Mutating a minibinder against archaeal translation initiation factor 2 subunit beta

The target is translation initiation factor 2 subunit beta from Archaea, possibly just one domain of it.

Target sequence: MLKRARAALPEKTLAYERFEPPVPETQIQGSKTILRNFELICTKLRREPALLSKYLSKELAVPATIDGGKLILHGKVYDRMLNEKLSNFISSYVVCKECKRPDTKLVDGAHGIRTLVCEACGARAPAK

Starting binder: SKRAIVAYFLRKAWPALSPFHRENAVDISRDFLDGEISAELFQDHQDIISDRVPGFDFSKFNQ

Co-folded model of the target and the binder:
């Protein structure tokens, strides 16, 4: 009954060892770009929408407004650009720098300095 | 006036913007002139860009 279970393990092992970020669902409407699954992305990353919104707005150089679980980017933003900036956010503020797992949280410290705390391995690192 | 705000912003920001960001800045400015973007949201755009324009704070021009 257990045939070729080992062939399936590489894919499952890869999923455990490599975080797969949520796929952005974007739509360009005129001169705006709508990130329709913004709330889902924030939930899966376990990060506040305001944090990610501000990050993306600065990195993409367009104003951003949060509206009903969507992010309205007030400018044309191509999927490649958005994916690049989201990937950079994940590597900087979500993925543990020691064990590479995404099981982390940001803890506010004094002076507005945040610390990335890994719940899997206990590592702590400064974050901006 | 809105047109004066846009003209000054684009003139001062232009050297610091890549061709891609220049295209968006023009589109955002047009939307502001057409009333599709609020003055507050346009101010946010100016603030985002001002960090890249040495020695300039666009927020005081809007007053």
């Amino acid at each position: 009954m257990l045939k070729r279970a080992r062939a399936a393990l590489p894919e499952k092992t890869l999923a455990y060892e490599r975080f797969e970020p949520p796929v952005p669902e974007t739509q360009i409407q005129g001169s705006k770009t709508i990130l329709r699954n913004f709330e889902l992305i924030c939930t899966k990353l376990r990060r506040e929408p305001a944090l990610l919104s501000k990050y993306l707005s600065k990195e993409l150089a367009v104003p951003a407004t949060i509206d009903g679980g969507k992010l309205i980017l007030h400018g044309k933003v191509y999927d490649r650009m958005l994916n690049e900036k989201l990937s950079n956010f994940i590597s900087s503020y979500v993925v543990c720098k020691e064990c590479k797992r995404p099981d982390t949280k940001l803890v506010d410290g004094a002076h507005g300095i945040r610390t990335l705390v890994c719940e899997a391995c206990g590592a702590r690192a400064p974050a901006k | 006036s809105k047109r004066a705000i846009v003209a000054y912003f684009l003139r001062k920001a232009w050297p610091a913007l890549s061709p891609f960001h220049r295209e968006n800045a023009v589109d955002i400015s047009r939307d502001f002139l057409d009333g599709e973007i609020s003055a507050e949201l346009f101010q946010d755009h100016q603030d985002i860009i001002s960090d890249r324009v040495p020695g300039f704070d666009f927020s005081k021009f809007n007053q």

All structures here are models, and every effect on binding comes from a calculation rather than an experiment.

1. The first variant combines Leu41→Gln and Ile48→Leu in the binder's third helix. Leu41 rests against target Pro63 and His74, and Ile48 against target Ser57 and Ala61. Predicted affinity decreases, and the starting binder remains the working design. The complex cannot be modelled reliably, and either mutation could be responsible.

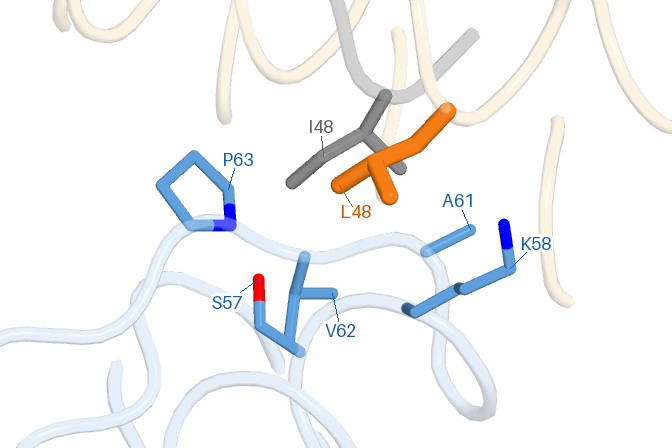
Ile48→Leu near target Ser57, Ala61 and Pro63, with the old side chain gray, the new one orange and target residues blue. These views use one predicted model apiece and draw its polar contacts as dashes; the discussion ignores those that don't recur across predictions.

2. Phe20→Ala and Ile28→Thr alter the second helix, where Phe20 lies against target Lys76, Tyr78 and Met81, and Ile28 touches target His74. This variant is a poorer predicted binder and is dropped. No dependable binding geometry emerges; shrinking two hydrophobic side chains together may remove too much packing.

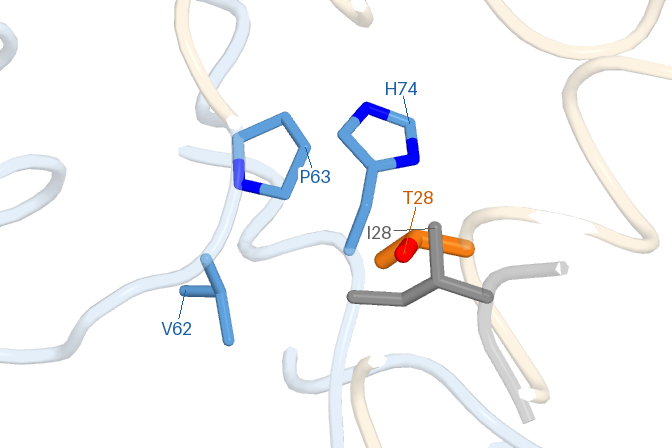
Ile28→Thr beside target Val62, Pro63 and His74.

3. Ser50→Ala replaces a third-helix residue with no lasting target contact. Predicted affinity is essentially unchanged, so the working design stands. Alanine also stays clear of the target, and the loss of a contact between binder His21 and target Ala61 seems to matter little.

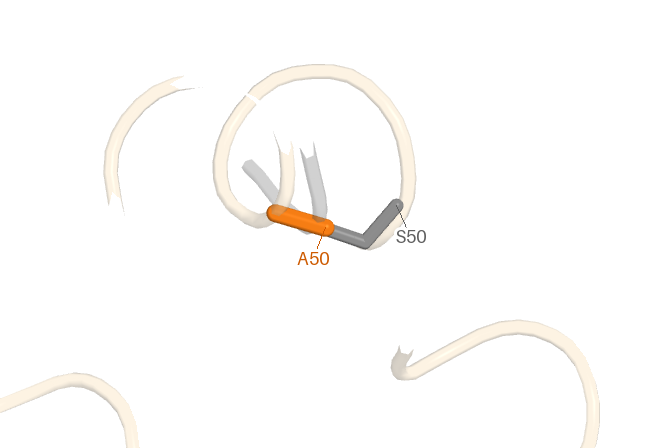
Ser50→Ala, with no target residue close enough to show.

4. Next come Phe20→Gln, at the patch formed by target Lys76, Tyr78 and Met81, and Glu40→Lys, away from the interface. Predicted binding holds level, and neither is kept. Gln20 retains only the Met81 contact, while Lys40 makes none. Partial coverage of the patch may suffice here, unless the charge reversal masks a loss.

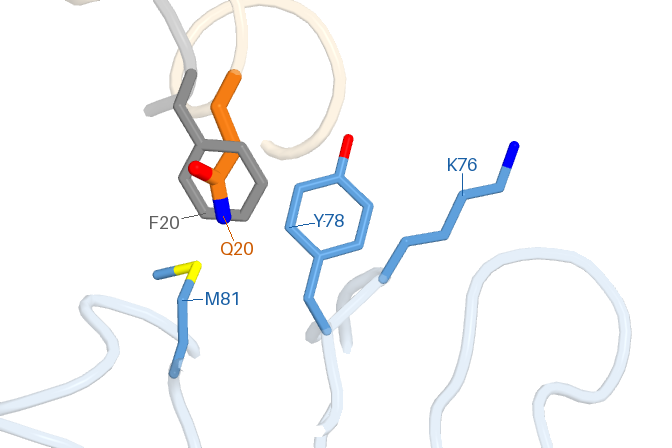
Phe20→Gln facing target Lys76, Tyr78 and Met81.

5. Asp27→Asn and Asp31→Gln neutralize two second-helix acids: Asp27 touches target Ser31, and Asp31 hydrogen-bonds to it. The pair is predicted to improve binding and enters the working design. Both Ser31 interactions survive, and Gln31 also touches target Lys32 and hydrogen-bonds to the side chain and backbone of target His74. Binder Glu23 gains a salt bridge to target Lys76, and binder Ile28 shifts from His74 to target Val62 and Pro63. Glutamine's longer reach and ability to donate hydrogen bonds plausibly contribute, though this variant cannot separate the two mutations.

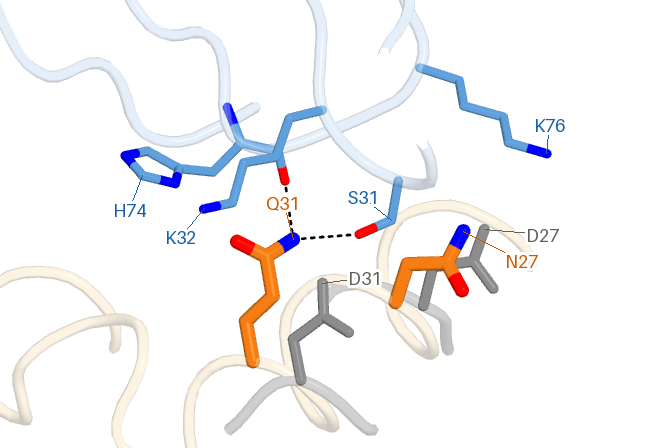
Asp31→Gln and Asp27→Asn with target Ser31, Lys32, His74 and Lys76.

6. Arg30→Leu replaces a residue that grazes target Ser31, and Leu41→Tyr one that leans on target Pro63. Predicted affinity decreases sharply, and both are discarded. The model finds no convincing placement for the binder. Tyrosine may crowd the interface, or leucine may suit the polar surroundings of Ser31 poorly.

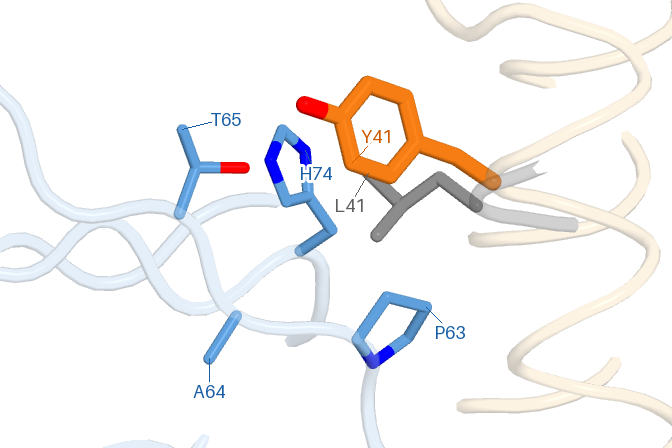
Leu41→Tyr near target Pro63, Ala64, Thr65 and His74.

7. Glu23→Asp shortens the acid paired with target Lys76, while Leu41→Gln revisits the residue against target Pro63. The result is a better predicted binder and becomes the working design. Asp23 keeps the salt bridge, and Gln41 hydrogen-bonds to target Thr65 and the backbone of target Ala64. An amide can satisfy polar groups on this strand that leucine cannot, which may explain the gain. Variant 1 also had Gln41, so its decline may reflect Leu48 or the different background.

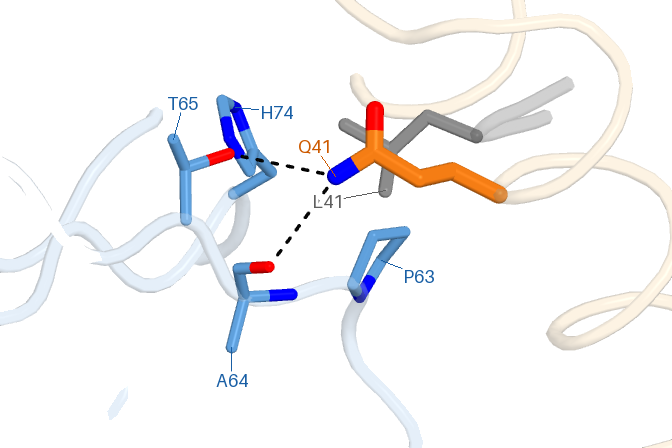
Leu41→Gln alongside target Pro63, Ala64, Thr65 and His74.

8. Glu36→Tyr changes a binder loop residue that forms a salt bridge with target Lys32. This is expected to hurt binding badly, so Glu36 stays. Tyrosine only brushes target His74, and binder Phe20 loses contact with target Lys76. The likeliest cause is the missing charge pair, which a neutral ring cannot replace.

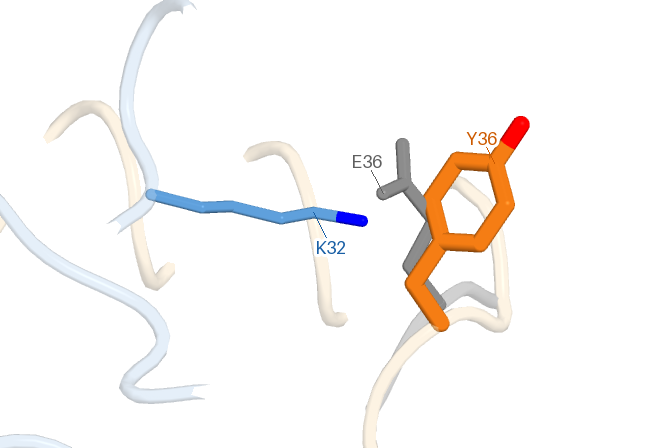
Glu36→Tyr next to target Lys32.

9. Phe20→Arg swaps the ring lying against target Lys76, Tyr78 and Met81 for a positive side chain. The variant is a far poorer predicted binder and is set aside. There is no trustworthy complex to inspect, but since neutral glutamine was tolerated in variant 4, placing a charge on a largely hydrophobic patch beside Lys76 is a reasonable suspect.

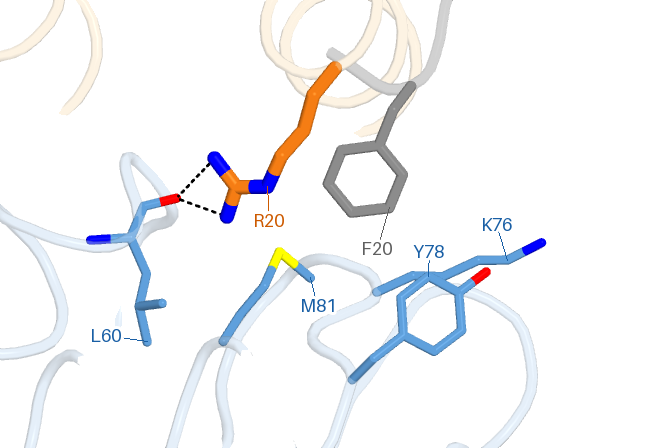
Phe20→Arg among target Leu60, Lys76, Tyr78 and Met81.

10. Phe20→Met, at the same patch, comes with Asn24→Asp. Asn24 sits against target Gly75 and hydrogen-bonds to the backbone of target Lys76. Together they are predicted to impair binding severely, and neither is adopted. The binding geometry is again uncertain. Aspartate cannot donate a hydrogen bond as asparagine can, and its charge is costly to bury, but methionine may share the blame.

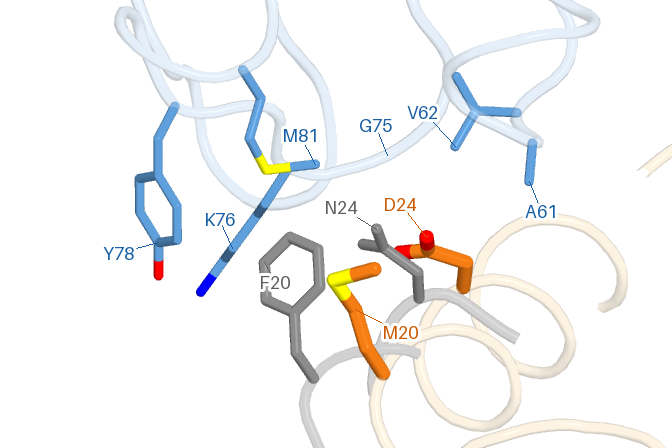
Asn24→Asp and Phe20→Met near target Gly75, Lys76, Tyr78 and Met81.

11. Ile48→Val and Ile49→Trp change neighbors in the third helix. Ile48 contacts target Lys58 and Ala61, whereas Ile49 hardly reaches Ala61. Predicted affinity decreases steeply, leaving the working design as it is. Val48 keeps both contacts and Trp49 settles against Ala61, yet binder Gln31 and Gln41 lose their hydrogen bonds to the target backbone at His74 and Ala64. The altered packing may nudge the binder out of position.

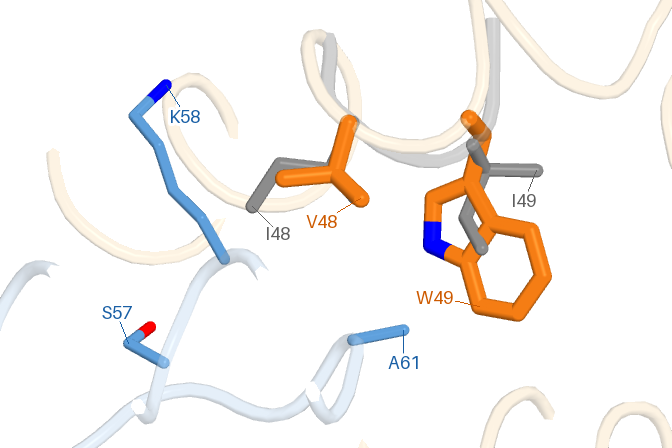
Ile48→Val and Ile49→Trp opposite target Ser57, Lys58 and Ala61.

12. His45→Tyr replaces a third-helix residue that currently hydrogen-bonds to the backbone of target Ala61. Predicted affinity increases, and Tyr45 joins the working design. The hydrogen bond gives way to packing against target Ala61 and Pro63. Aromatic rings sit well on proline, and covering this small nonpolar surface probably outweighs the lost bond.

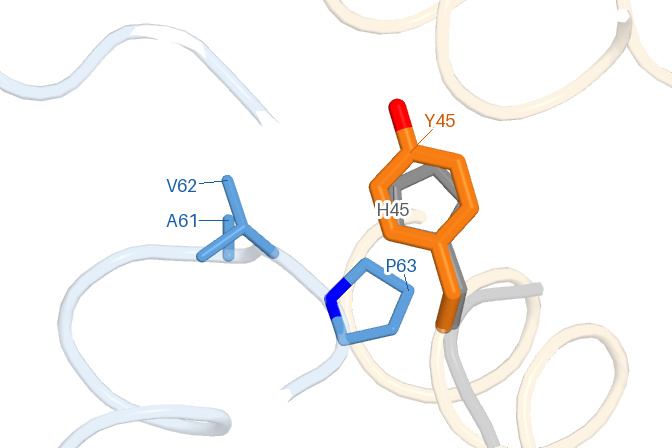
His45→Tyr over target Ala61, Val62 and Pro63.

13. Asp23→Glu restores the original acid, at a point when Asp23 makes only glancing contact with target Lys76. Predicted affinity hardly moves, and Asp23 is retained. Glutamate forms the salt bridge, while binder Ile37 loses contact with target Pro63. Either acid seems adequate, which suggests that Gln41 drove the gain in variant 7.

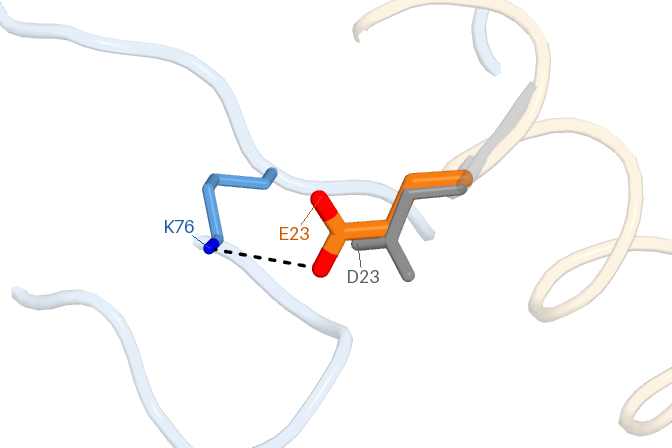
Asp23→Glu near target Lys76.

14. His21→Asp and Gln43→Arg add charges at two binder positions with no persistent target contact. They are expected neither to help nor to hurt, and are not carried forward. Neither new side chain engages the target, which probably explains the indifference.

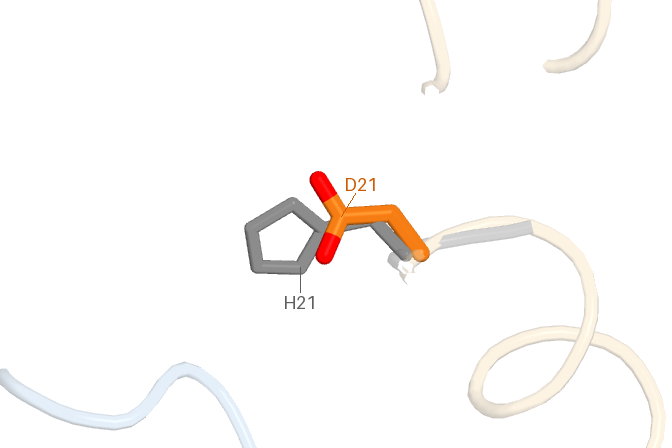
His21→Asp, with no target residue within drawing range.

15. His21→Asp, still off the interface, is now paired with Asp23→Glu at the edge of target Lys76. The variant is a comparable predicted binder, so the working design is unchanged. Asp21 stays free and Glu23 bridges to Lys76, but binder Arg52 loses its hydrogen bonds to the backbone of target Lys58 and Glu59. These changes may offset each other, or each may be minor.

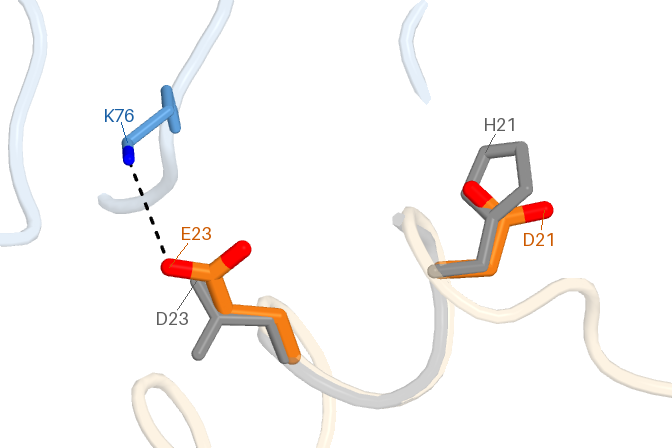
Asp23→Glu and His21→Asp, shown with target Lys76.

16. Gln31→Asp reverts the binder residue that hydrogen-bonds to target Ser31 and His74 and touches target Lys32. This is predicted to impair binding, so Gln31 remains. Aspartate trades that network for a salt bridge with Lys32, and binder Ile28 regains contact with His74. Glutamine's hydrogen bonds appear more valuable, perhaps because binder Glu36 already supplies a partner for Lys32. This supports a role for Gln31 in variant 5.

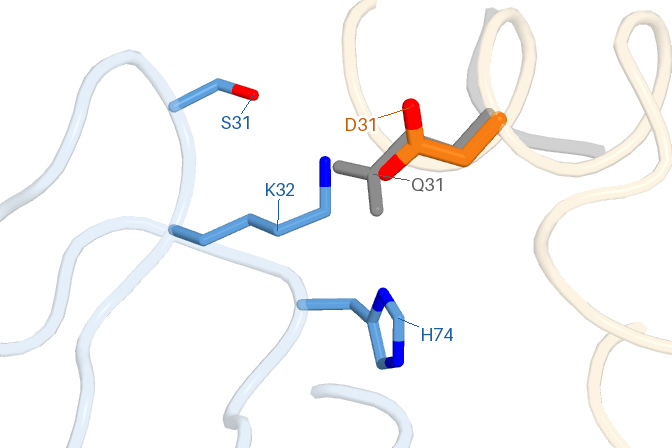
Gln31→Asp amid target Ser31, Lys32 and His74.

17. Phe32→Trp enlarges a second-helix residue that has no regular contact with the target. Predicted binding stays about the same, and Phe32 is kept. Tryptophan does not engage the target either, so its extra surface apparently adds nothing.

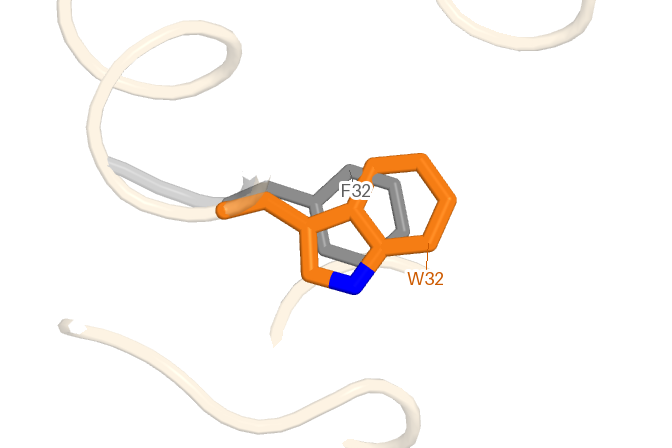
Phe32→Trp, with no target residue near enough to appear.

The best design is variant 12, carrying Glu23→Asp, Asp27→Asn, Asp31→Gln, Leu41→Gln and His45→Tyr. It is a far better predicted binder than the start, with a confidently modelled interface.

Final binder: SKRAIVAYFLRKAWPALSPFHRDNAVNISRQFLDGEISAEQFQDYQDIISDRVPGFDFSKFNQ

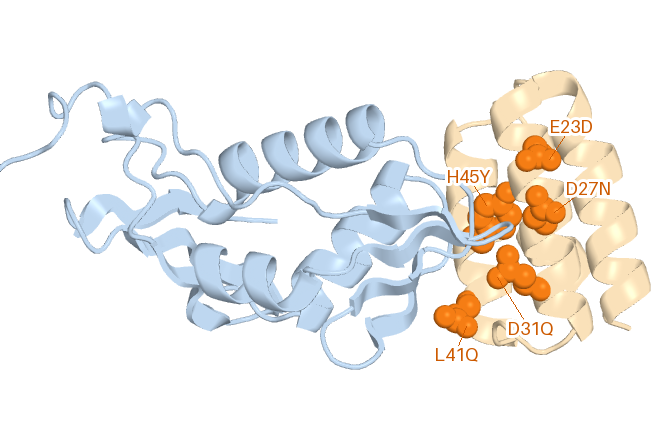
The final complex, with the target pale blue, the binder pale orange and side chains that differ from the start as orange spheres.

For this target, the predictions favor neutral amides that reach its backbone: binder Gln31 at His74, Gln41 at Ala64 and Thr65, and Asn24 at Lys76. They also favor an acid at binder position 36, facing target Lys32, and tyrosine at 45, over target Ala61 and Pro63. Binder Ile28, Ile37 and Ile48 add nonpolar contacts around that same target loop, and Phe20 covers target Lys76, Tyr78 and Met81. Binder Asn27 and Arg30 meet target Ser31, and Arg52 reaches the target backbone at Lys58 and Glu59, though none of the three was tested alone.

In the binder, the predictions argue against arginine at 20, aspartate at 31 and tyrosine at 36. Tyrosine at 41, aspartate at 24 and tryptophan at 49 also deserve caution, though each was tried only alongside another mutation. Position 23 accepts either acid, and the changes tried at 21, 32, 43 and 50 offer no predicted gain.